Designing a minibinder against a Methylococcaceae PIN domain nuclease

The target is the PIN domain nuclease of a Methylococcaceae toxin-antitoxin system: MRYLLDTHTLIWFLEGDHRLSAAANDIVSDADNDIYVSIVSLWEMAIKISLGKLQLSQSLEQVIEQLGQQNITLFEVHPTHVLTVLSLPFEHRDPFDRLLIAQALVEDMKFISNEALFLRYGVDRVW

The starting binder is: SDEEREQLIAELEALREEAGAMIEEFEEDPDAGFSPVEKRLFYSLYEGLGEMLEALEEEEEAEQ

Here is the predicted structure of the unmutated complex.
């Protein structure tokens, strides 16, 4: 199965935070699953760290290294992802969240997120 | 709707402006404490937001 992490799920996984559900932790830790992280999540993290709104126990360099060590694929934004944002049901949501949802839909990935409201966009949410 | 699109554009423009300010900071002071990875991420963000804004403008033009 192919899974995309939302930004909070990624952060909780990296930090060993108990807010990560047992199901989400099992999915990310299962070597038979294909786990993806979008560059969008790294963008959001970089902004929040620079603004003092997010603190991690490790640097962004270490985060990227850890993704590689755990065979988590970091992938980019393509024009089809951006255009798909326009077709989403219009909720007043963070543009990073909307782009992640669009990527999950376009790439046919399950979306690991604690936010049940994202089901309104038609994404296959798992938690 | 046109209002929802304008709100999204405004949020993306604000984020791009913030990314640009960070880029100006580390270009003016190489010792500002930004790592090479962080610098690349801010450049990537600035360019990606620009592409998003361009795509939204092209879609609006096509609808007219």
């Amino acid at each position: 199965m192919r899974y995309l992490l939302d930004t909070h799920t990624l952060i909780w996984f990296l930090e060993g935070d108990h807010r990560l559900s047992a199901a989400a932790n099992d999915i990310v830790s299962d070597a038979d699953n294909d786990i993806y992280v979008s560059i969008v999540s790294l963008w959001e993290m970089a902004i929040k760290i620079s603004l003092g709104k997010l603190q991690l126990s490790q640097s962004l360099e270490q985060v990227i290294e850890q993704l590689g060590q755990q065979n988590i694929t970091l992938f980019e934004v393509h024009p089809t992802h951006v255009l798909t944002v326009l077709s989403l049901p219009f909720e007043h949501r963070d543009p990073f969240d909307r782009l992640l949802i669009a990527q999950a839909l376009v790439e046919d990935m399950k979306f690991i997120s604690n936010e049940a409201l994202f089901l309104r966009y038609g994404v296959d949410r798992v938690w | 709707s046109d209002e929802e699109r304008e709100q999204l554009i405004a949020e993306l423009e604000a984020l791009r402006e913030e990314a640009g300010a960070m880029i100006e900071e580390f270009e003016e002071d190489p010792d500002a404490g930004f790592s090479p990875v962080e610098k690349r991420l801010f450049y990537s963000l600035y360019e990606g937001l620009g592409e998003m804004l361009e795509a939204l403008e092209e879609e609006e033009e096509a609808e007219q």

All structures, and all verdicts on whether binding rises, falls or holds, are computed rather than measured.

1. Is the mutant with glutamate in place of Asp2 and leucine in place of Glu18 a stronger or weaker binder than the starting design? Weaker, by prediction. Asp2 has no lasting contact with the target, while Glu18 rests against the target's Leu51. The mutant cannot be placed reliably on the target, so the contacts do not tell us which replacement is responsible.

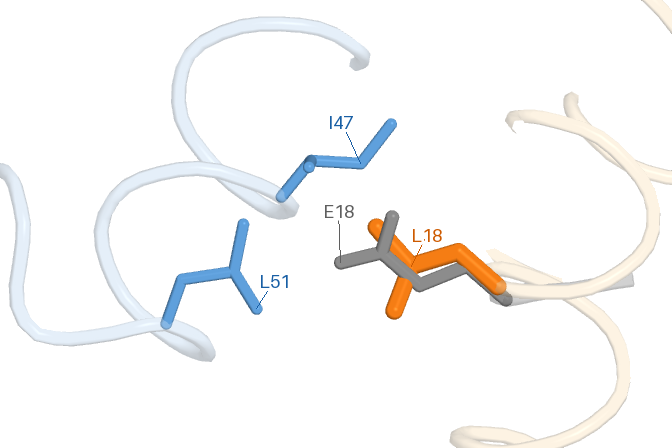
Leucine in place of Glu18 near target Ile47 and Leu51, with the old side chain gray, the new one orange and target residues blue. Each close-up shows one of several predicted models, with close polar atoms joined by dashes; a bond that most other predictions lack is treated as absent in the text.

2. What's the verdict on glutamate in place of Phe42? Unfavourable, with weaker predicted binding. The phenylalanine ring lies against the target's Ala46 and Ile47, and the mutant finds no convincing fit. This nonpolar patch probably cannot repay the cost of stripping water from a charged side chain.

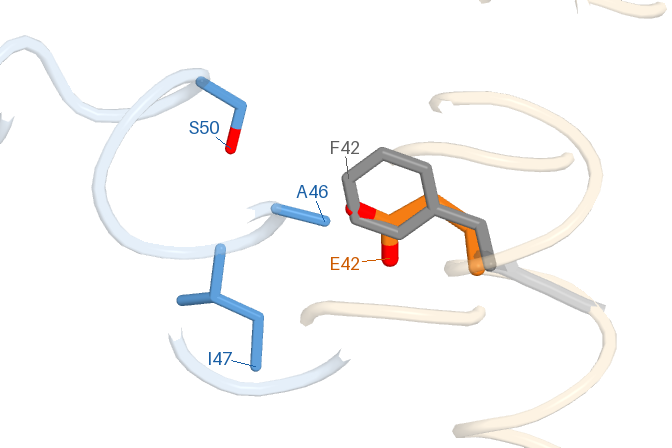
Glutamate in place of Phe42, overlaid on the earlier design's pose, beside target Ala46, Ile47 and Ser50.

3. Does tryptophan in place of Phe42, with alanine in place of Ser44, strengthen or weaken the complex? It weakens the modelled complex, leaving its arrangement uncertain. Tryptophan brings a larger ring to the position facing target Ala46 and Ile47, while alanine lacks the hydroxyl of Ser44, which hydrogen-bonds to target Trp43. Crowding, the loss of that bond, or both could be at work.

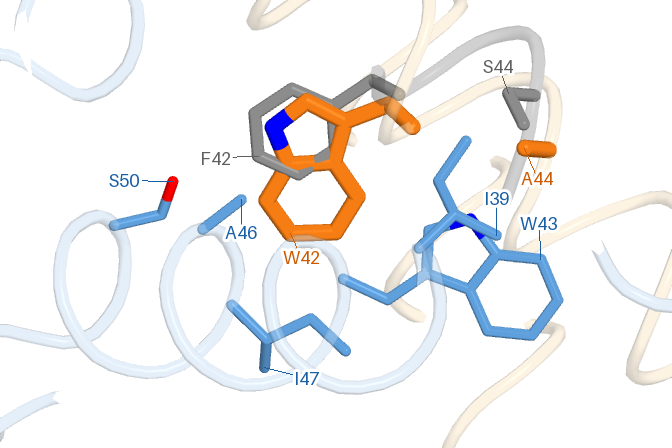
Tryptophan in place of Phe42 and alanine in place of Ser44, near target Trp43, Ala46 and Ile47.

4. With tyrosine in place of Glu11 and methionine in place of Leu15, is the binder stronger or weaker than the running best? It is predicted to be weaker. Glu11 and Leu15, on the binder's first helix, cover the target's Pro95 and Phe96 respectively. A bulky ring or a more flexible chain may fit there less well, but we have no dependable mutant structure to check.

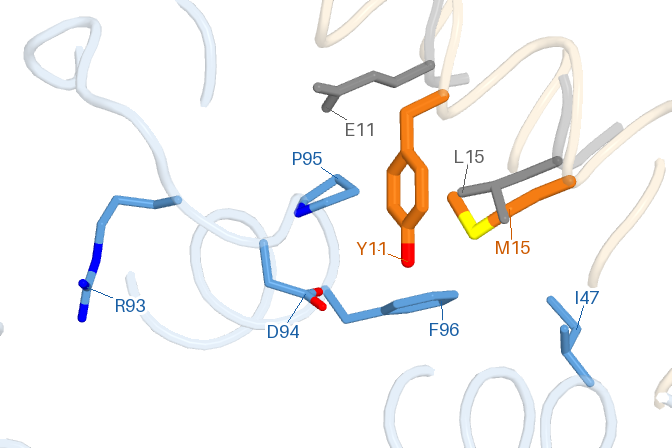
Tyrosine in place of Glu11 and methionine in place of Leu15, near target Ile47, Pro95 and Phe96.

5. What should we make of isoleucine in place of Glu18 and glutamine in place of Met22? Favourable: predicted binding improves, and this becomes the running best. Glu18 leaned on target Leu51, whereas Ile18 only grazes it and target Ile47; Gln22 takes over methionine's contact with target Ser50. Farther along the helix, binder Arg5, Gln7 and Leu8 now meet target Leu86, Phe90 and Val85 respectively. The pair may seat the whole first helix better.

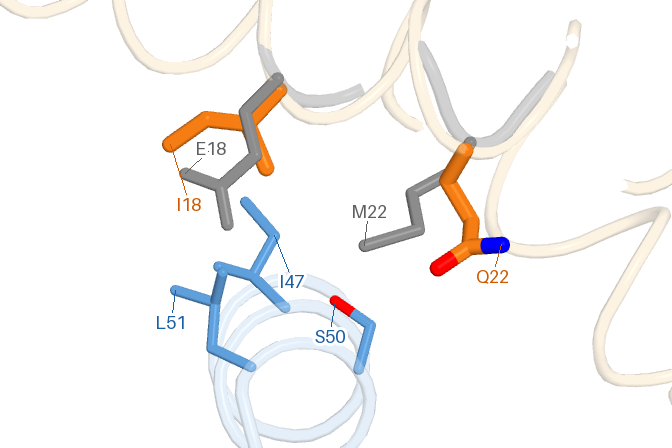
Isoleucine in place of Glu18 and glutamine in place of Met22, beside target Ile47, Ser50 and Leu51.

6. Does alanine in place of both Glu4 and Val37 tighten or loosen the complex? It loosens it, according to the prediction. Position 4 still meets the target's Phe90, and position 37 still meets its Glu61. The partners are unchanged, so they do not explain the loss, although a shorter side chain at either site may bury less surface.

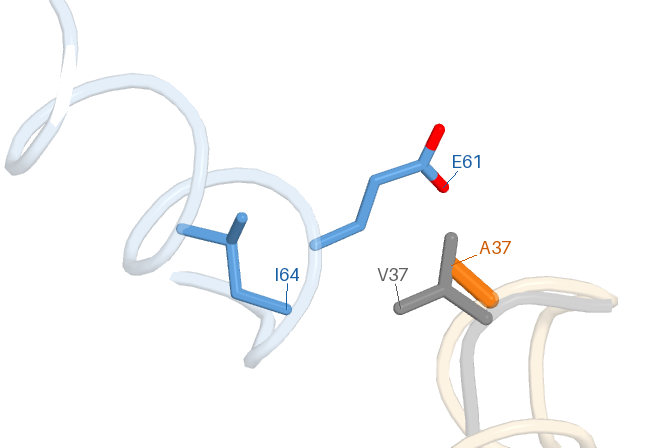
Alanine in place of Val37, beside target Glu61 and Ile64.

7. Is the mutant with valine in place of Ala55 a stronger or weaker binder? Stronger, as computed, and it is the new running best. Ala55, on the second helix, only brushes the target's Leu83, while valine nestles against target Pro79, Val82 and Leu83. Its added methyl groups probably fill hydrophobic space that alanine left open.

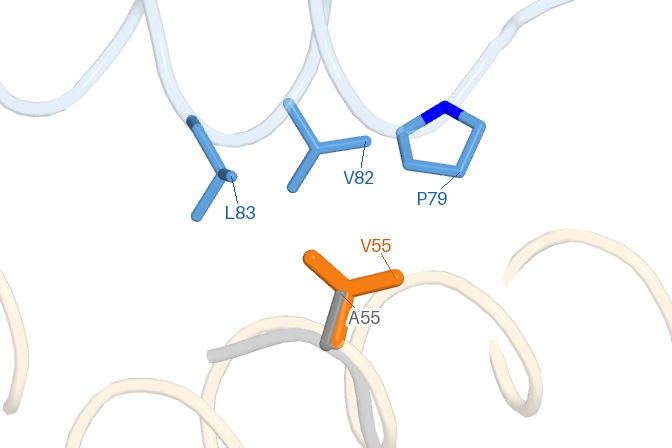
Valine in place of Ala55, beside target Pro79, Val82 and Leu83.

8. What's the verdict on asparagine in place of Glu11? Very unfavourable, with far weaker predicted binding. Glu11 lies against target Pro95, and the mutant has no well-defined bound position. Asparagine is shorter and uncharged, so it may forfeit both reach and attraction to the target's nearby Arg93 and Arg98.

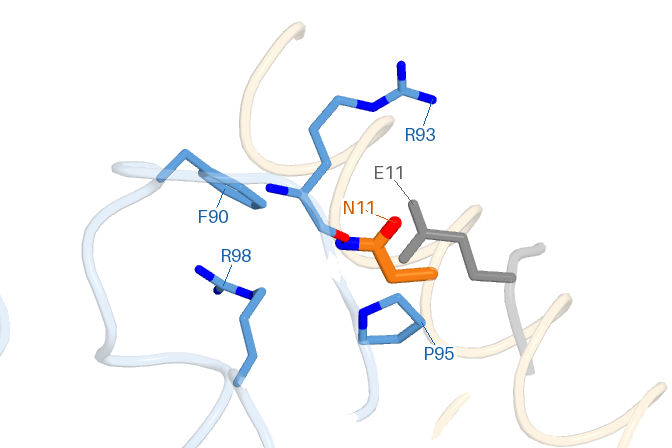
Asparagine in place of Glu11, near target Phe90, Arg93, Pro95 and Arg98.

9. Do glutamate in place of Leu15 and aspartate in place of Ser35 strengthen or weaken the complex? They greatly weaken the modelled complex, and no trustworthy arrangement emerges. Leu15 sits against target Ile47 and Phe96, while Ser35, in the binder's loop, skims target Glu61. Burying a charge among hydrophobic residues could be costly, as could setting one acid beside another.

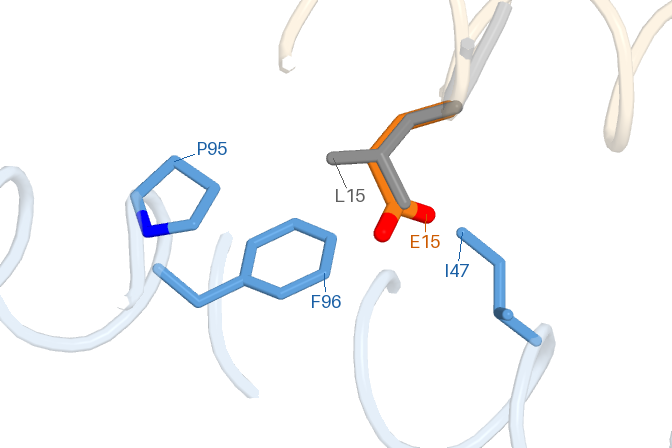
Glutamate in place of Leu15, overlaid on the earlier design's pose, near target Ile47, Pro95 and Phe96.

10. Does arginine in place of Gln7 make a stronger or weaker binder? Neither: it is predicted to be about on par, and the running best keeps Gln7. Glutamine touches the target's Phe90, whereas arginine finds no consistent partner, suggesting that this contact contributes little.

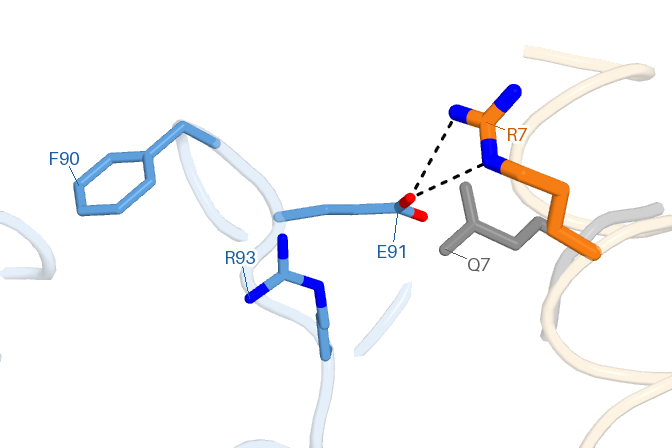
Arginine in place of Gln7, near target Phe90, Glu91 and Arg93.

11. How do valine in place of Ser44 and isoleucine in place of Met52 fare? Poorly, with far weaker binding expected. Ser44 hydrogen-bonds to target Trp43, and Met52 reaches among target Trp43, Val77, Val82 and Leu99. The mutant's own contacts are uncertain. Valine has no hydroxyl, and branched isoleucine may not reach where flexible methionine does, so either could account for the drop.

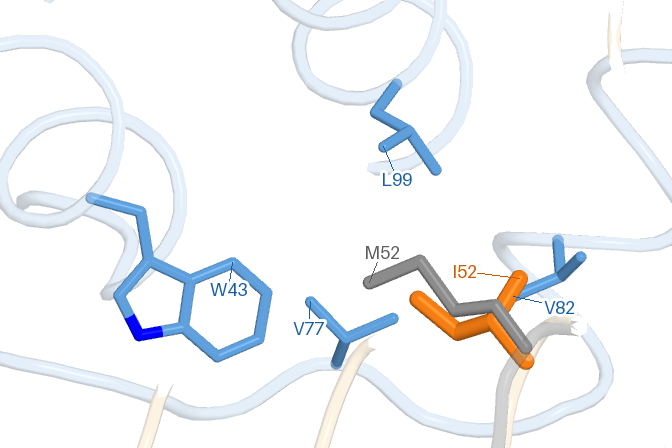
Isoleucine in place of Met52, overlaid on the earlier design's pose, near target Trp43, Val77, Val82 and Leu99.

12. Do leucine in place of Glu11 and phenylalanine in place of Leu56 strengthen or weaken the complex? They weaken it sharply in the prediction, which settles on no clear binding geometry. Glu11 touches target Pro95, and Leu56 fits against target Val82 and Leu86. Losing the charge at 11 may matter again, or the ring at 56 may be too bulky.

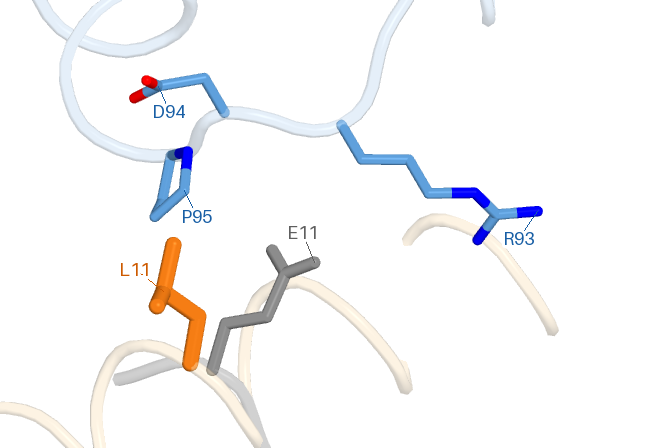
Leucine in place of Glu11, overlaid on the earlier design's pose, near target Arg93, Asp94 and Pro95.

13. Is the mutant with isoleucine in place of Phe42 and glutamine in place of Glu63 stronger or weaker than the running best? Stronger by prediction, and both replacements carry forward. Position 42 keeps its contact with target Ala46 and trades target Ser50 for Ile47, plausibly a better hydrophobic match. Position 63 has no regular partner before or after, though it is not tested separately. Binder Leu8 gains target Leu86, and binder Gln22 gains target Ile47 and a hydrogen bond to the target's Ser50 backbone. Binder Glu11 slips off target Pro95, so that contact seems dispensable.

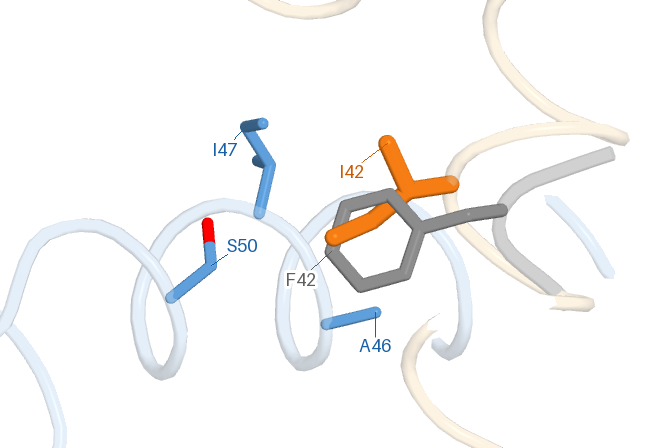
Isoleucine in place of Phe42, beside target Ala46, Ile47 and Ser50.

14. What's the verdict on tyrosine in place of Leu45 and isoleucine in place of Val55? Unfavourable: computed binding is much weaker. Leu45 presses on target Trp43 and Ile47, and Val55 on target Pro79, Val82 and Leu83. Both replacements add bulk where the fit may already be snug, but the mutant's placement is too uncertain to show a clash.

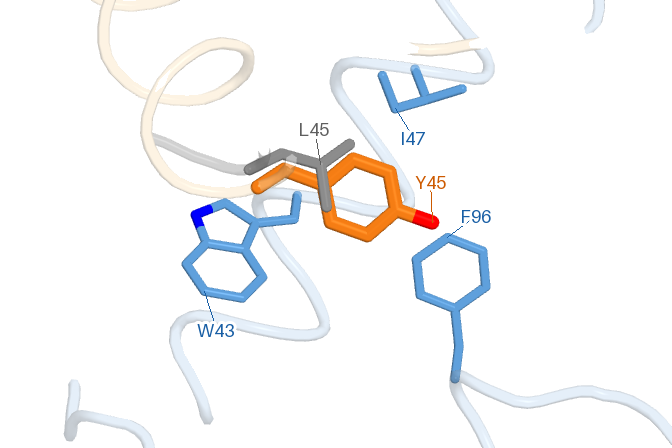
Tyrosine in place of Leu45, near target Trp43, Ile47 and Phe96.

15. Do arginine in place of Pro36 and proline in place of Glu59 tighten or loosen the complex? They are predicted to loosen it greatly. Pro36 brushes target Glu61 and Glu59 rests on target Leu83; neither successor holds a contact. Binder Glu11 loses a salt bridge to target Arg98, and binder Gln22 and Glu38 lose their hydrogen bonds to the target's Ser50 backbone. Proline suits the start of a helix but disrupts later turns, so these distant losses may reflect a shifted second helix.

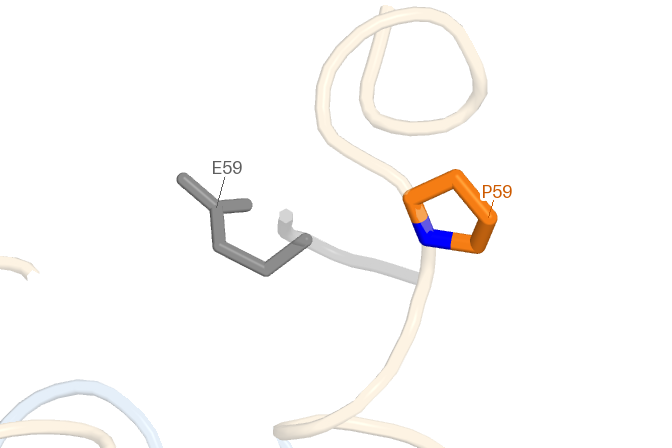
Proline in place of Glu59, with the old binder overlaid on the new pose and no target residue close enough to draw.

16. With alanine in place of Glu4 and leucine in place of Ile42, is the binder stronger or weaker? Stronger, as modelled, and it becomes the running best. Position 4 grazes target Leu86 and Phe90 either way. Position 42 keeps target Ile47 but leaves Ala46, and binder Gln22 comes off target Ile47. These contacts do not explain the gain, though both new residues favour helices and may steady the binder. Ala4's presence here also casts suspicion on Ala37 in the sixth mutant.

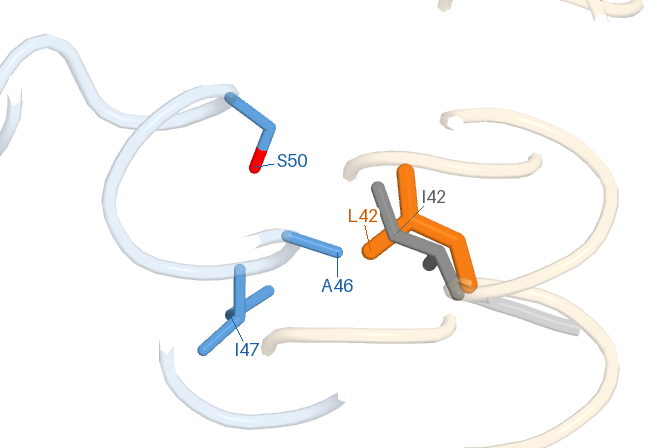
Leucine in place of Ile42, near target Ala46, Ile47 and Ser50.

17. What's the verdict on arginine in place of Glu13 and tyrosine in place of Phe34? Unfavourable, with far weaker predicted binding. Position 13 has no lasting target contact in either form, and both rings at loop position 34 lie against target Ser50. The contacts leave this large loss unexplained.

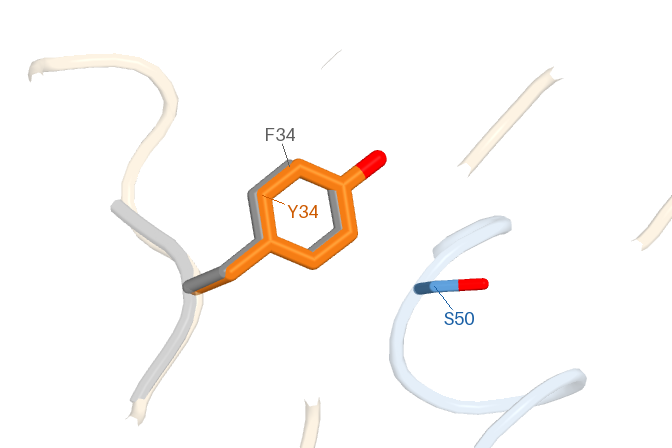
Tyrosine in place of Phe34, beside target Ser50.

The best design overall carries Ala4, Ile18, Gln22, Leu42, Val55 and Gln63. It is predicted to bind far better than the start, with a confidently modelled interface.

Its sequence is: SDEAREQLIAELEALREIAGAQIEEFEEDPDAGFSPVEKRLLYSLYEGLGEMLEVLEEEEEAQQ

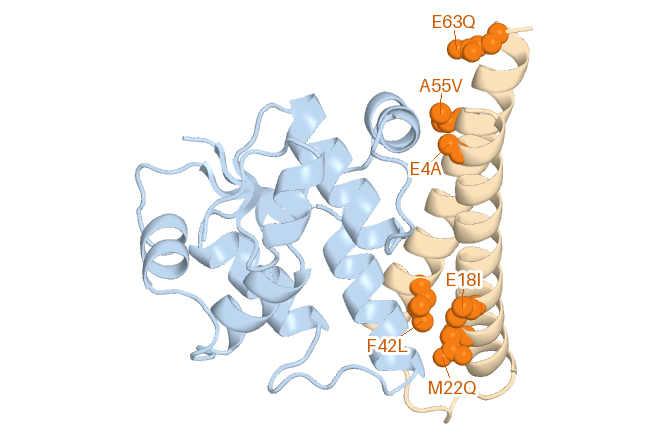
The final complex, with the target pale blue, the binder pale orange and side chains that differ from the start as orange spheres.

What, then, does this target want from a binder? The predictions favour a stripe of medium-sized aliphatic side chains along the second helix. Binder Leu41, Leu42 and Leu45 cover the target's Leu42, Trp43, Ala46 and Ile47. Binder Met52 reaches among target Trp43, Val77, Val82 and Leu99, while binder Val55 and Leu56 cover target Pro79, Val82, Leu83 and Leu86. Valine at 55 is the only improvement traced to a single replacement. On the first helix, Leu8 meets target Val85 and Leu86, Leu15 meets target Phe96, and Ile18 meets target Ile47 and Leu51.

Around this core, the favoured design offers hydrogen bonds, from Ser44 to target Trp43 and from Gln22 and Glu38 to target Ser50. The predictions also favour keeping glutamate at 11, perhaps for its charge, although it is not among the final design's main contacts.

They argue against charge at binder position 42 and, less directly, at 15. Larger rings or added bulk at 42, 45, 55 and 56, branching at 52, loss of the hydroxyl at 44, alanine at 37 and proline at 59 also deserve caution, as does arginine at 13 with tyrosine at 34. Each of these was tried alongside another replacement, so its individual cost remains uncertain.